# Mutating a minibinder against an Acetobacteraceae DUF429 domain-containing protein

Target, the DUF429 domain-containing protein (possibly one domain of it): MIPVPSPVAHVSIGLDPGTGTWRVEADVPRTLRTWRWGERRRLVAACSRGGRLDGNAFAAAVATTLYDPPPPPDLIALHALVALDLLGLGHGAAPSPLGAAEARLAARFGWLPSAIAEEPAPALDSLLANLDPDSPSAPGDGWSSIRVVEGPDG

Starting binder: SEIARIIYIILMLWPLITDPDASEAFKKFMKDKKFREKFLKALDEAFDEVAEYVKRNWEKYGMDVDGFLDDLKKTAKKLKKKIEKKA

All structures here were computed, and every effect on binding was estimated from those models rather than measured.

## Step 1: Ala22Tyr

Ala22Tyr is expected to hurt binding. This binder loop position made no lasting contact with the target as either alanine or tyrosine. The pose shifted, however, and the binder lost Ile3's packing on target Asp85 and Gly62's backbone hydrogen bond to target Arg52. The ring may have disturbed the binder's shape while adding nothing to the interface. The starting design remained the parent sequence.

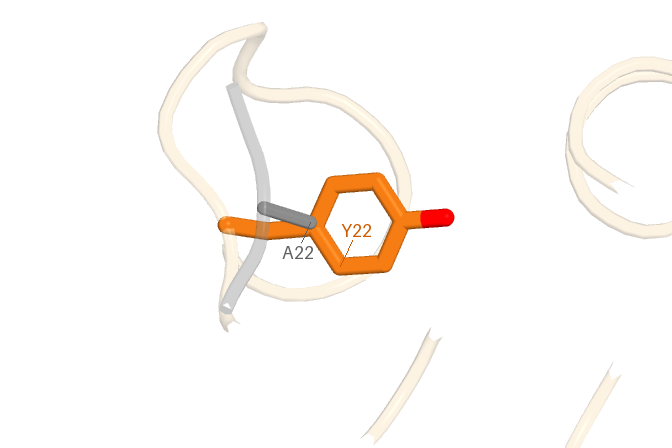
Ala22Tyr with the old binder laid onto the new pose; close-ups show old side chains in gray, new ones in orange and target residues in blue, though none is near enough here. In every panel, a dashed line is a polar contact in that particular model; some don't hold up in repeat predictions, and the text doesn't count them.

## Step 2: Ile9Glu, Phe35Tyr and Glu84Leu

Together, Ile9Glu, Phe35Tyr and Glu84Leu are expected to make little difference. In the binder's first helix, Ile9 had rested on target Trp22, whereas Glu9 found no regular partner. Tyr35 in helix 3 just grazed that tryptophan, and position 84 in helix 4 stayed out of the interface. The pose moved, bringing binder Lys78 against target Asp74, so losses and gains may have balanced. None of the three was kept.

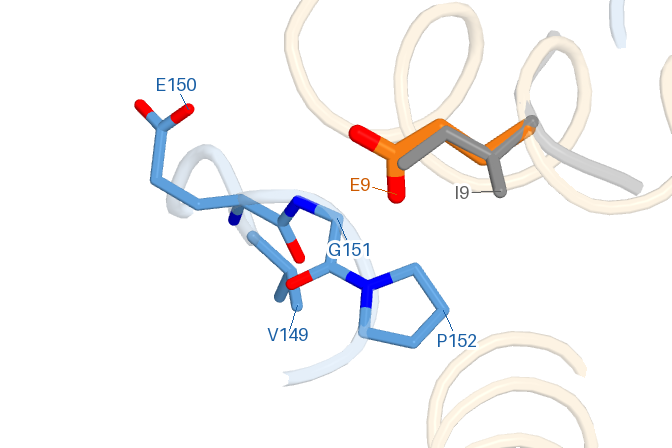
Ile9Glu, with the old binder laid onto the new pose, near target Val149, Glu150, Gly151 and Pro152.

## Step 3: Ile7Ala and Ile9Glu

The pairing of Ile7Ala with Ile9Glu is expected to help. Binder Ile7 had packed against target Leu78, Leu81 and Val82, a hydrophobic helical patch that Ala7 only brushed. Glu9 gave up target Trp22 for a faint touch on target Met1 and Ile2.

In the shifted pose, binder Ser1 made a backbone hydrogen bond to target Asp85, Ala4 packed on that aspartate, and Ile3 moved from it to target Leu81. Binder Trp14 and Val54 lost their contacts with target Asp74 and Leu81, respectively. A smaller residue at 7 may have let helix 1 settle better, though neither mutation was tested alone. Both entered the parent sequence.

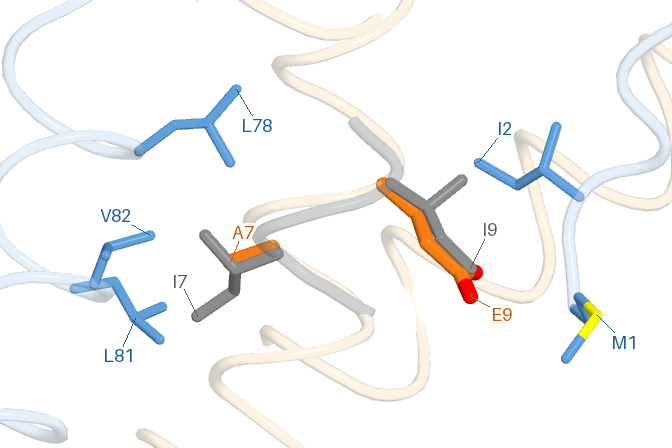
Ile7Ala and Ile9Glu, with the old binder laid onto the new pose, beside target Met1, Ile2, Leu78, Leu81 and Val82.

## Step 4: Phe29Glu, Phe35Tyr and Asp71Ser

Phe29Glu, Phe35Tyr and Asp71Ser are expected to help as a group. In binder helix 4, Asp71 had only skimmed target Asn56 and Ala77, while Ser71 hydrogen-bonded to Asn56. A small neutral hydroxyl is plausibly easier to fit at an interface than a carboxylate, which is costly to strip of water.

Glu29 in helix 2 lost the phenylalanine's packing on target Pro5, and position 35 kept a marginal contact with target Pro3. Binder Tyr8, Trp14 and Pro15 also gained packing on target Ala26, Asp74 and Asp27, respectively. The serine offered the clearest explanation, but its share was not isolated. All three were carried forward.

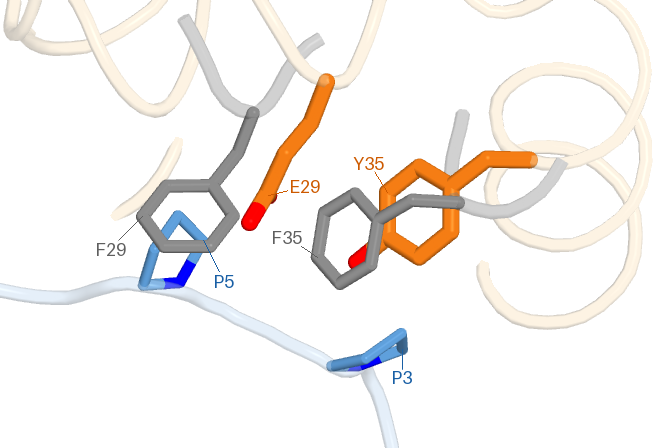
Phe35Tyr and Phe29Glu near target Pro3 and Pro5.

## Step 5: Phe26Tyr, Phe47Asn and Tyr61Phe

Combining Phe26Tyr, Phe47Asn and Tyr61Phe is expected to hurt badly. Binder position 26 was outside the interface before and after, but the other two, both in helix 3, had been part of it. Phe47 had covered target Leu78, a contact the short, polar asparagine did not keep. Tyr61 had packed on target Leu89, Gly90 and Pro95 and hydrogen-bonded to the Gly90 backbone. Phe61 lost that bond and lay among target Arg40, Val44, Leu53, Phe58, Leu89, Ala93 and Ala94.

The pose changed, and binder Gly62 and Met63 lost backbone hydrogen bonds to target Leu53 and Arg52. A new salt bridge from binder Asp64 to that arginine apparently could not compensate. Either helix 3 mutation could have been costly, and the parent sequence stood.

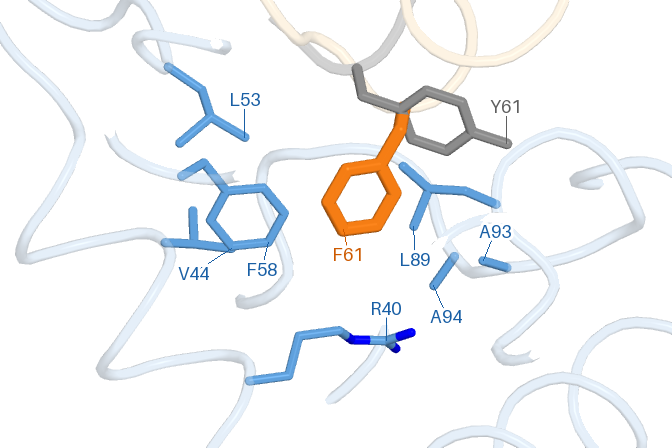
Tyr61Phe among target Arg40, Val44, Leu53, Phe58, Leu89, Ala93 and Ala94.

## Step 6: Ala4Leu, Tyr8His and Tyr35Phe

No real change is expected from Ala4Leu, Tyr8His and Tyr35Phe together. Binder Leu4 reached beyond target Asp85 to Val82 and Leu86. Binder Tyr8 had lain on target Val11, Val24, Glu25 and Ala26, hydrogen-bonding to the Glu25 backbone, whereas His8 packed only on target Ile13. Position 35 still grazed target Pro3. Extra hydrophobic contact at 4 may have offset the losses at 8. The set was dropped.

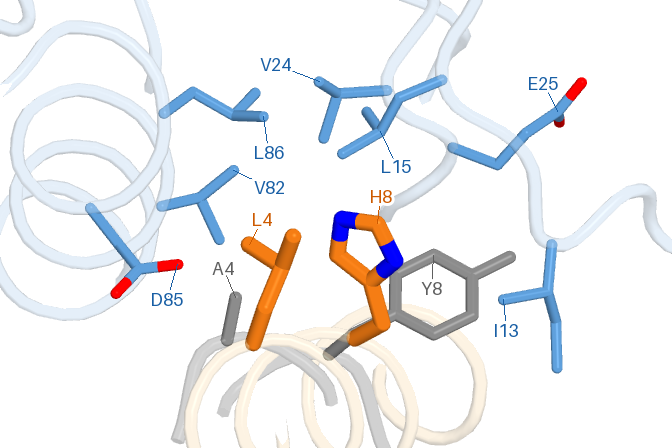
Tyr8His and Ala4Leu with target Ile13, Val24, Glu25, Val82, Asp85 and Leu86.

## Step 7: Tyr8Leu

Tyr8Leu alone is expected to be neutral. The leucine gave up the hydrogen bond to target Glu25 but packed on target Val11, Ile13, Ala26 and Val82, all suitable neighbors for an aliphatic side chain. This suggested that neither the ring nor its hydroxyl was essential. The parent sequence retained Tyr8.

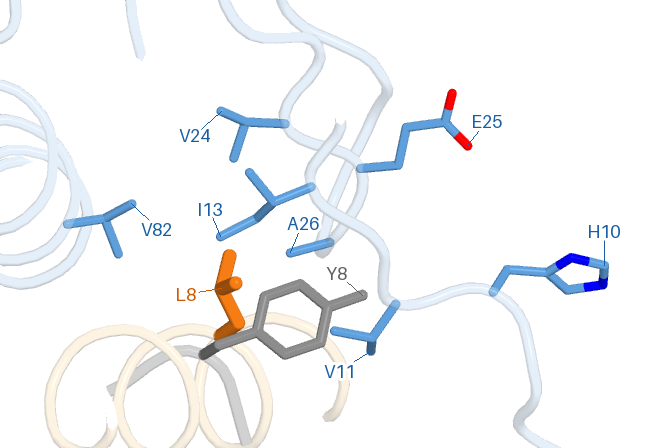
Tyr8Leu beside target Val11, Ile13, Val24, Glu25, Ala26 and Val82.

## Step 8: Gly62Ser and Asp64Asn

Gly62Ser with Asp64Asn is expected to leave binding about the same. Both sat in the binder loop between helices 3 and 4. Position 62 still hydrogen-bonded to target Leu53, and position 64 to target Leu53 and Gly55. These bonds joined backbone to backbone, which probably explains why modest side-chain changes were tolerated. Neither was adopted.

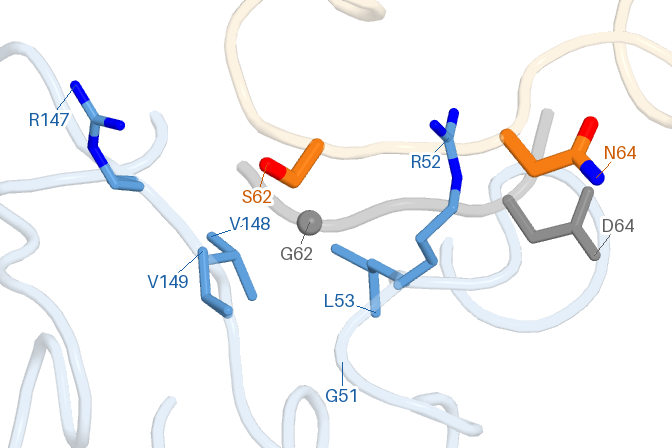
Asp64Asn and Gly62Ser near target Gly51, Arg52, Leu53, Arg147, Val148 and Val149.

## Step 9: Glu29Phe

The reversion Glu29Phe is expected to have no appreciable effect. Neither residue held a contact with the target, so the earlier packing on target Pro5 did not return. That made position 29 an unlikely source of the predicted gain in step 4. Glu29 stayed.

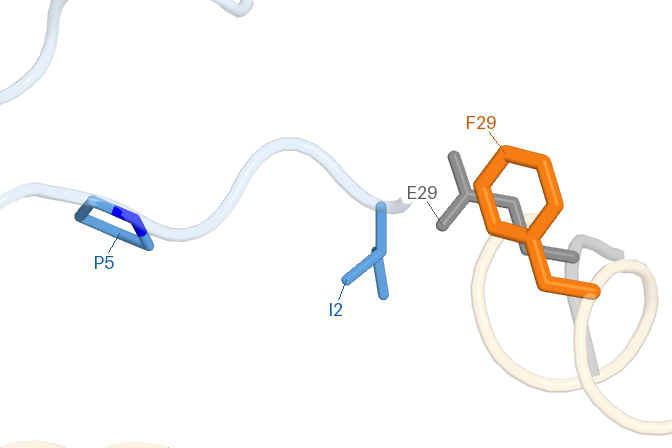
Glu29Phe near target Ile2 and Pro5.

## Step 10: Tyr8Arg

Tyr8Arg is expected to help. The arginine packed on target Val11 and Ile13, giving up the tyrosine's contacts with target Val24, Glu25 and Ala26, hydrogen bond included. In helix 4, binder Leu72 replaced Thr75 against target Leu78.

Arginine can lay its aliphatic stem on a hydrophobic surface while keeping its charge in water. But leucine had reached the same two residues without benefit, and no salt bridge appeared, so the contacts did not explain the gain. Arg8 joined the parent sequence.

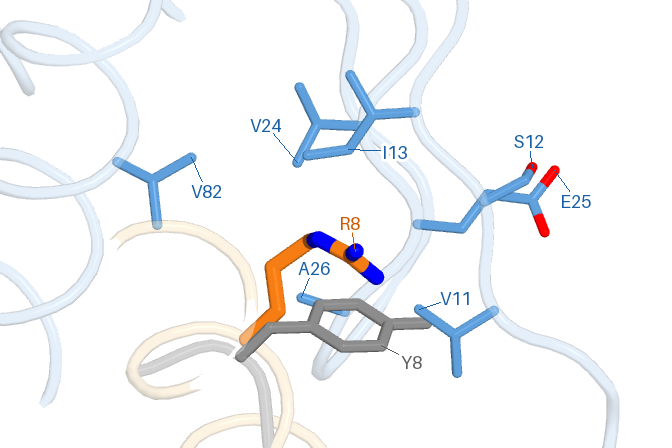
Tyr8Arg with target Val11, Ser12, Ile13, Val24, Glu25, Ala26 and Val82.

## Step 11: Tyr35His, Phe39Gln and Phe68Tyr

Binding is expected to be roughly unchanged by Tyr35His, Phe39Gln and Phe68Tyr. Binder position 35 had no persistent contact either way, and Gln39 lost the phenylalanine's packing on target Pro3. In helix 4, Tyr68 kept target Asn56, Ala59 and Ala77, lost target Leu81, and added a hydrogen bond to the Ala77 backbone. The pose shifted, and the new bond may simply have made up for lost packing. The parent sequence was unchanged.

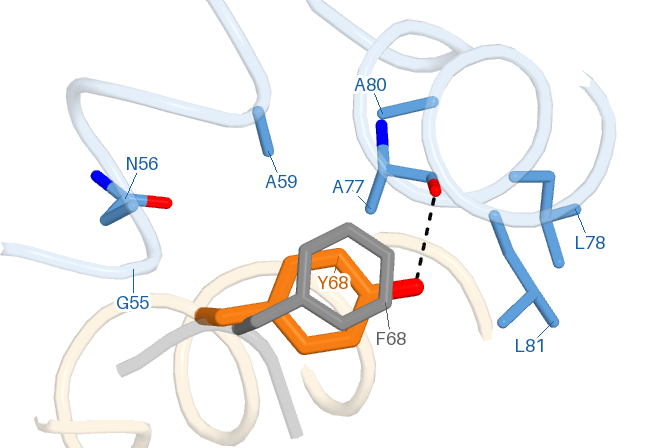
Phe68Tyr among target Gly55, Asn56, Ala59, Ala77, Leu78, Ala80 and Leu81.

## Step 12: Ala42Arg

Ala42Arg is expected to help. In binder helix 3, Ala42 had lightly touched target Ile2 and Pro3, and Arg42 just reached target Met1. Arginine is a reasonable helix residue for an exposed rim, but such faint contacts could not account for the result. The mutation was kept.

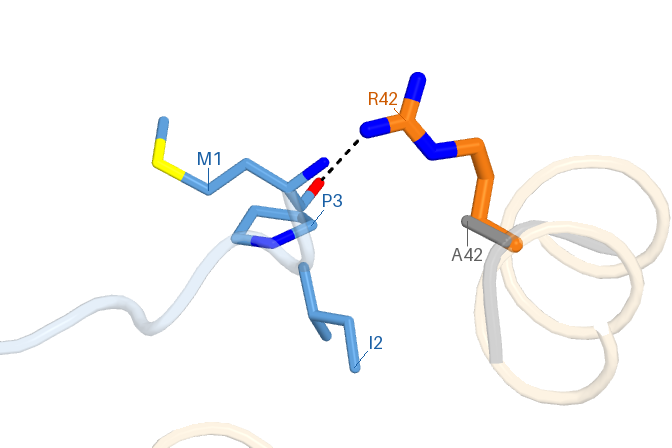
Ala42Arg next to target Met1, Ile2 and Pro3.

## Step 13: Arg8Met and Leu11Tyr

Arg8Met plus Leu11Tyr is expected to hurt substantially. Binder position 8, by then resting on target Val82, kept that contact as methionine. Binder Leu11 had nestled among target Ala26, Leu75, Leu78 and His79, and Tyr11 lost Ala26. The pose moved, costing binder Lys60 its packing on target Pro95 and Tyr61 its hydrogen bond to target Gly90.

Since position 8 had tolerated several residues, a poor fit of the larger ring at 11 was the likelier cause, though losing Arg8 may have contributed. Both mutations were discarded.

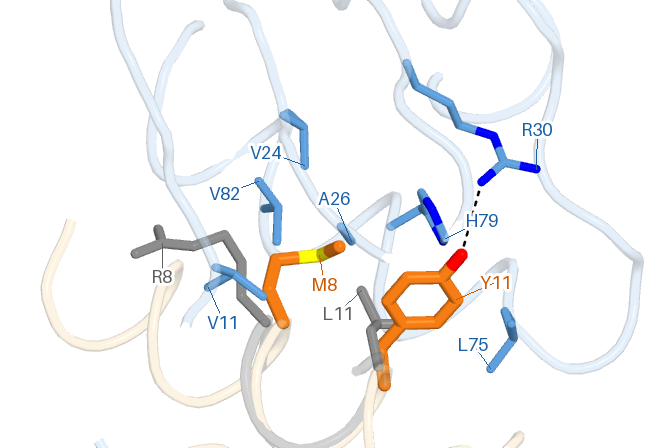
Leu11Tyr and Arg8Met with target Val11, Val24, Ala26, Leu75, His79 and Val82.

## Step 14: Glu9Asp and Leu11Met

Glu9Asp and Leu11Met together are expected to hurt a great deal. Binder Asp9 lost the glutamate's glancing contacts with target Met1, Ile2 and Val4. Met11 kept target Ala26, Leu78 and His79 but lost target Leu75. The pose shifted, the same Lys60 and Tyr61 contacts disappeared, and binder Phe47 left target Leu78.

The site may need leucine's branched shape as well as its hydrophobicity. Aspartate is also a poorer helix former than glutamate, so the blame could not be assigned. The parent sequence stayed as it was.

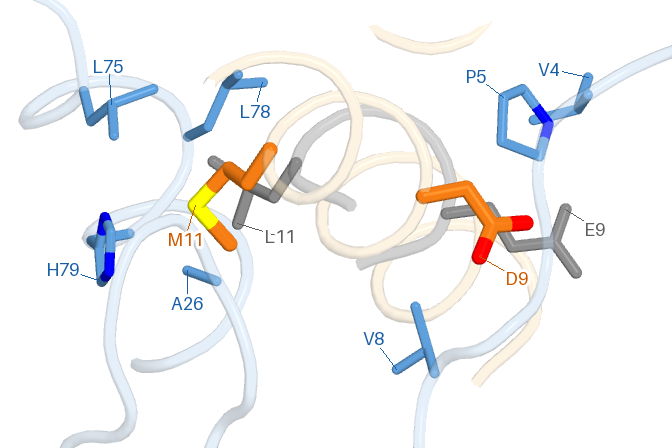
Leu11Met and Glu9Asp near target Val4, Pro5, Ala26, Leu75, Leu78 and His79.

## Step 15: Ala4His

Ala4His is expected to hurt. Binder Ala4 had packed only on target Asp85, while His4 hydrogen-bonded to it and also reached target Ile13, Val82 and Leu86. However, binder Ser1 lost its backbone bond to that aspartate, and Lys60 and Tyr61 both left target Pro95. Leucine had been tolerated here alongside other mutations, so the trouble may have been a polar ring among hydrophobic neighbors more than size alone. Ala4 was retained.

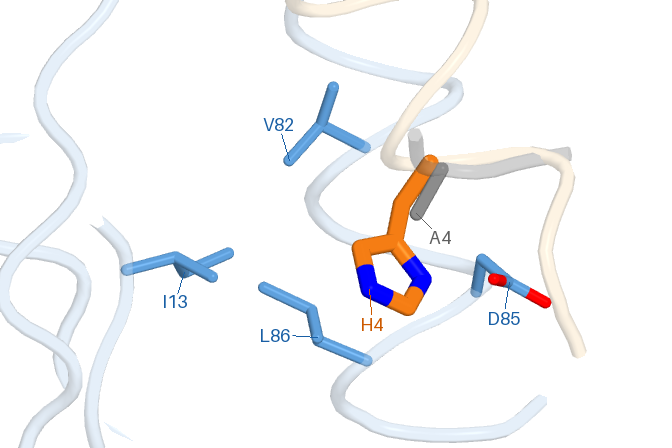
Ala4His with target Ile13, Val82, Asp85 and Leu86.

## The best design

The best design came from step 12 and carried Ile7Ala, Tyr8Arg, Ile9Glu, Phe29Glu, Phe35Tyr, Ala42Arg and Asp71Ser. Its interface was modelled with confidence, and it is predicted to bind far better than the starting design.

Final binder: SEIARIAREILMLWPLITDPDASEAFKKEMKDKKYREKFLKRLDEAFDEVAEYVKRNWEKYGMDVDGFLDSLKKTAKKLKKKIEKKA

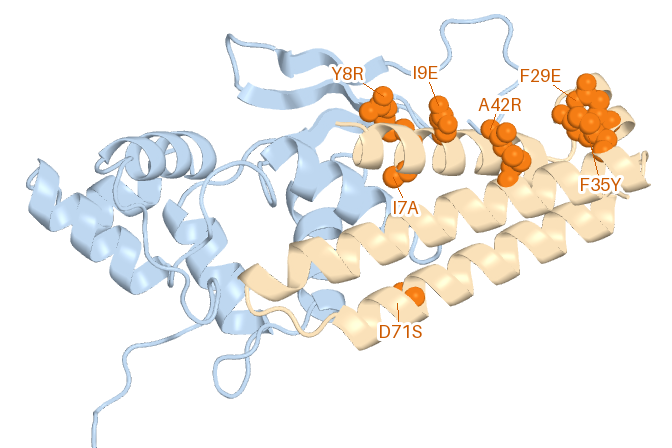
The final complex, with the target in pale blue, the binder in pale orange and side chains that differ from the start as orange spheres.

## What this target wants

The predictions favored hydrophobic coverage of the target surface around Leu75, Leu78 and Leu81, supplied by binder Ile10, Leu11, Trp14, Phe47, Val50, Trp58, Phe68 and Leu72. They also favored alanine at binder positions 4 and 7 and arginine at 8 and 42, although the arginines' benefit remained unexplained.

Polar contacts framed this patch. Binder Ser1 bonded to target Asp85, Ser71 to target Asn56, Tyr61 to target Gly90, and Lys78 to target Asp74, while the backbone of binder residues 62 and 64 paired with target Leu53 and Gly55.

The models argued against histidine at binder position 4 and tyrosine at 22. They also cautioned against replacing Leu11, Phe47 or Tyr61, though these were changed only in combinations. All three of the largest predicted setbacks lost the bond from binder Tyr61 to target Gly90, and extra contacts at a mutated residue did not reliably help when existing ones were lost elsewhere.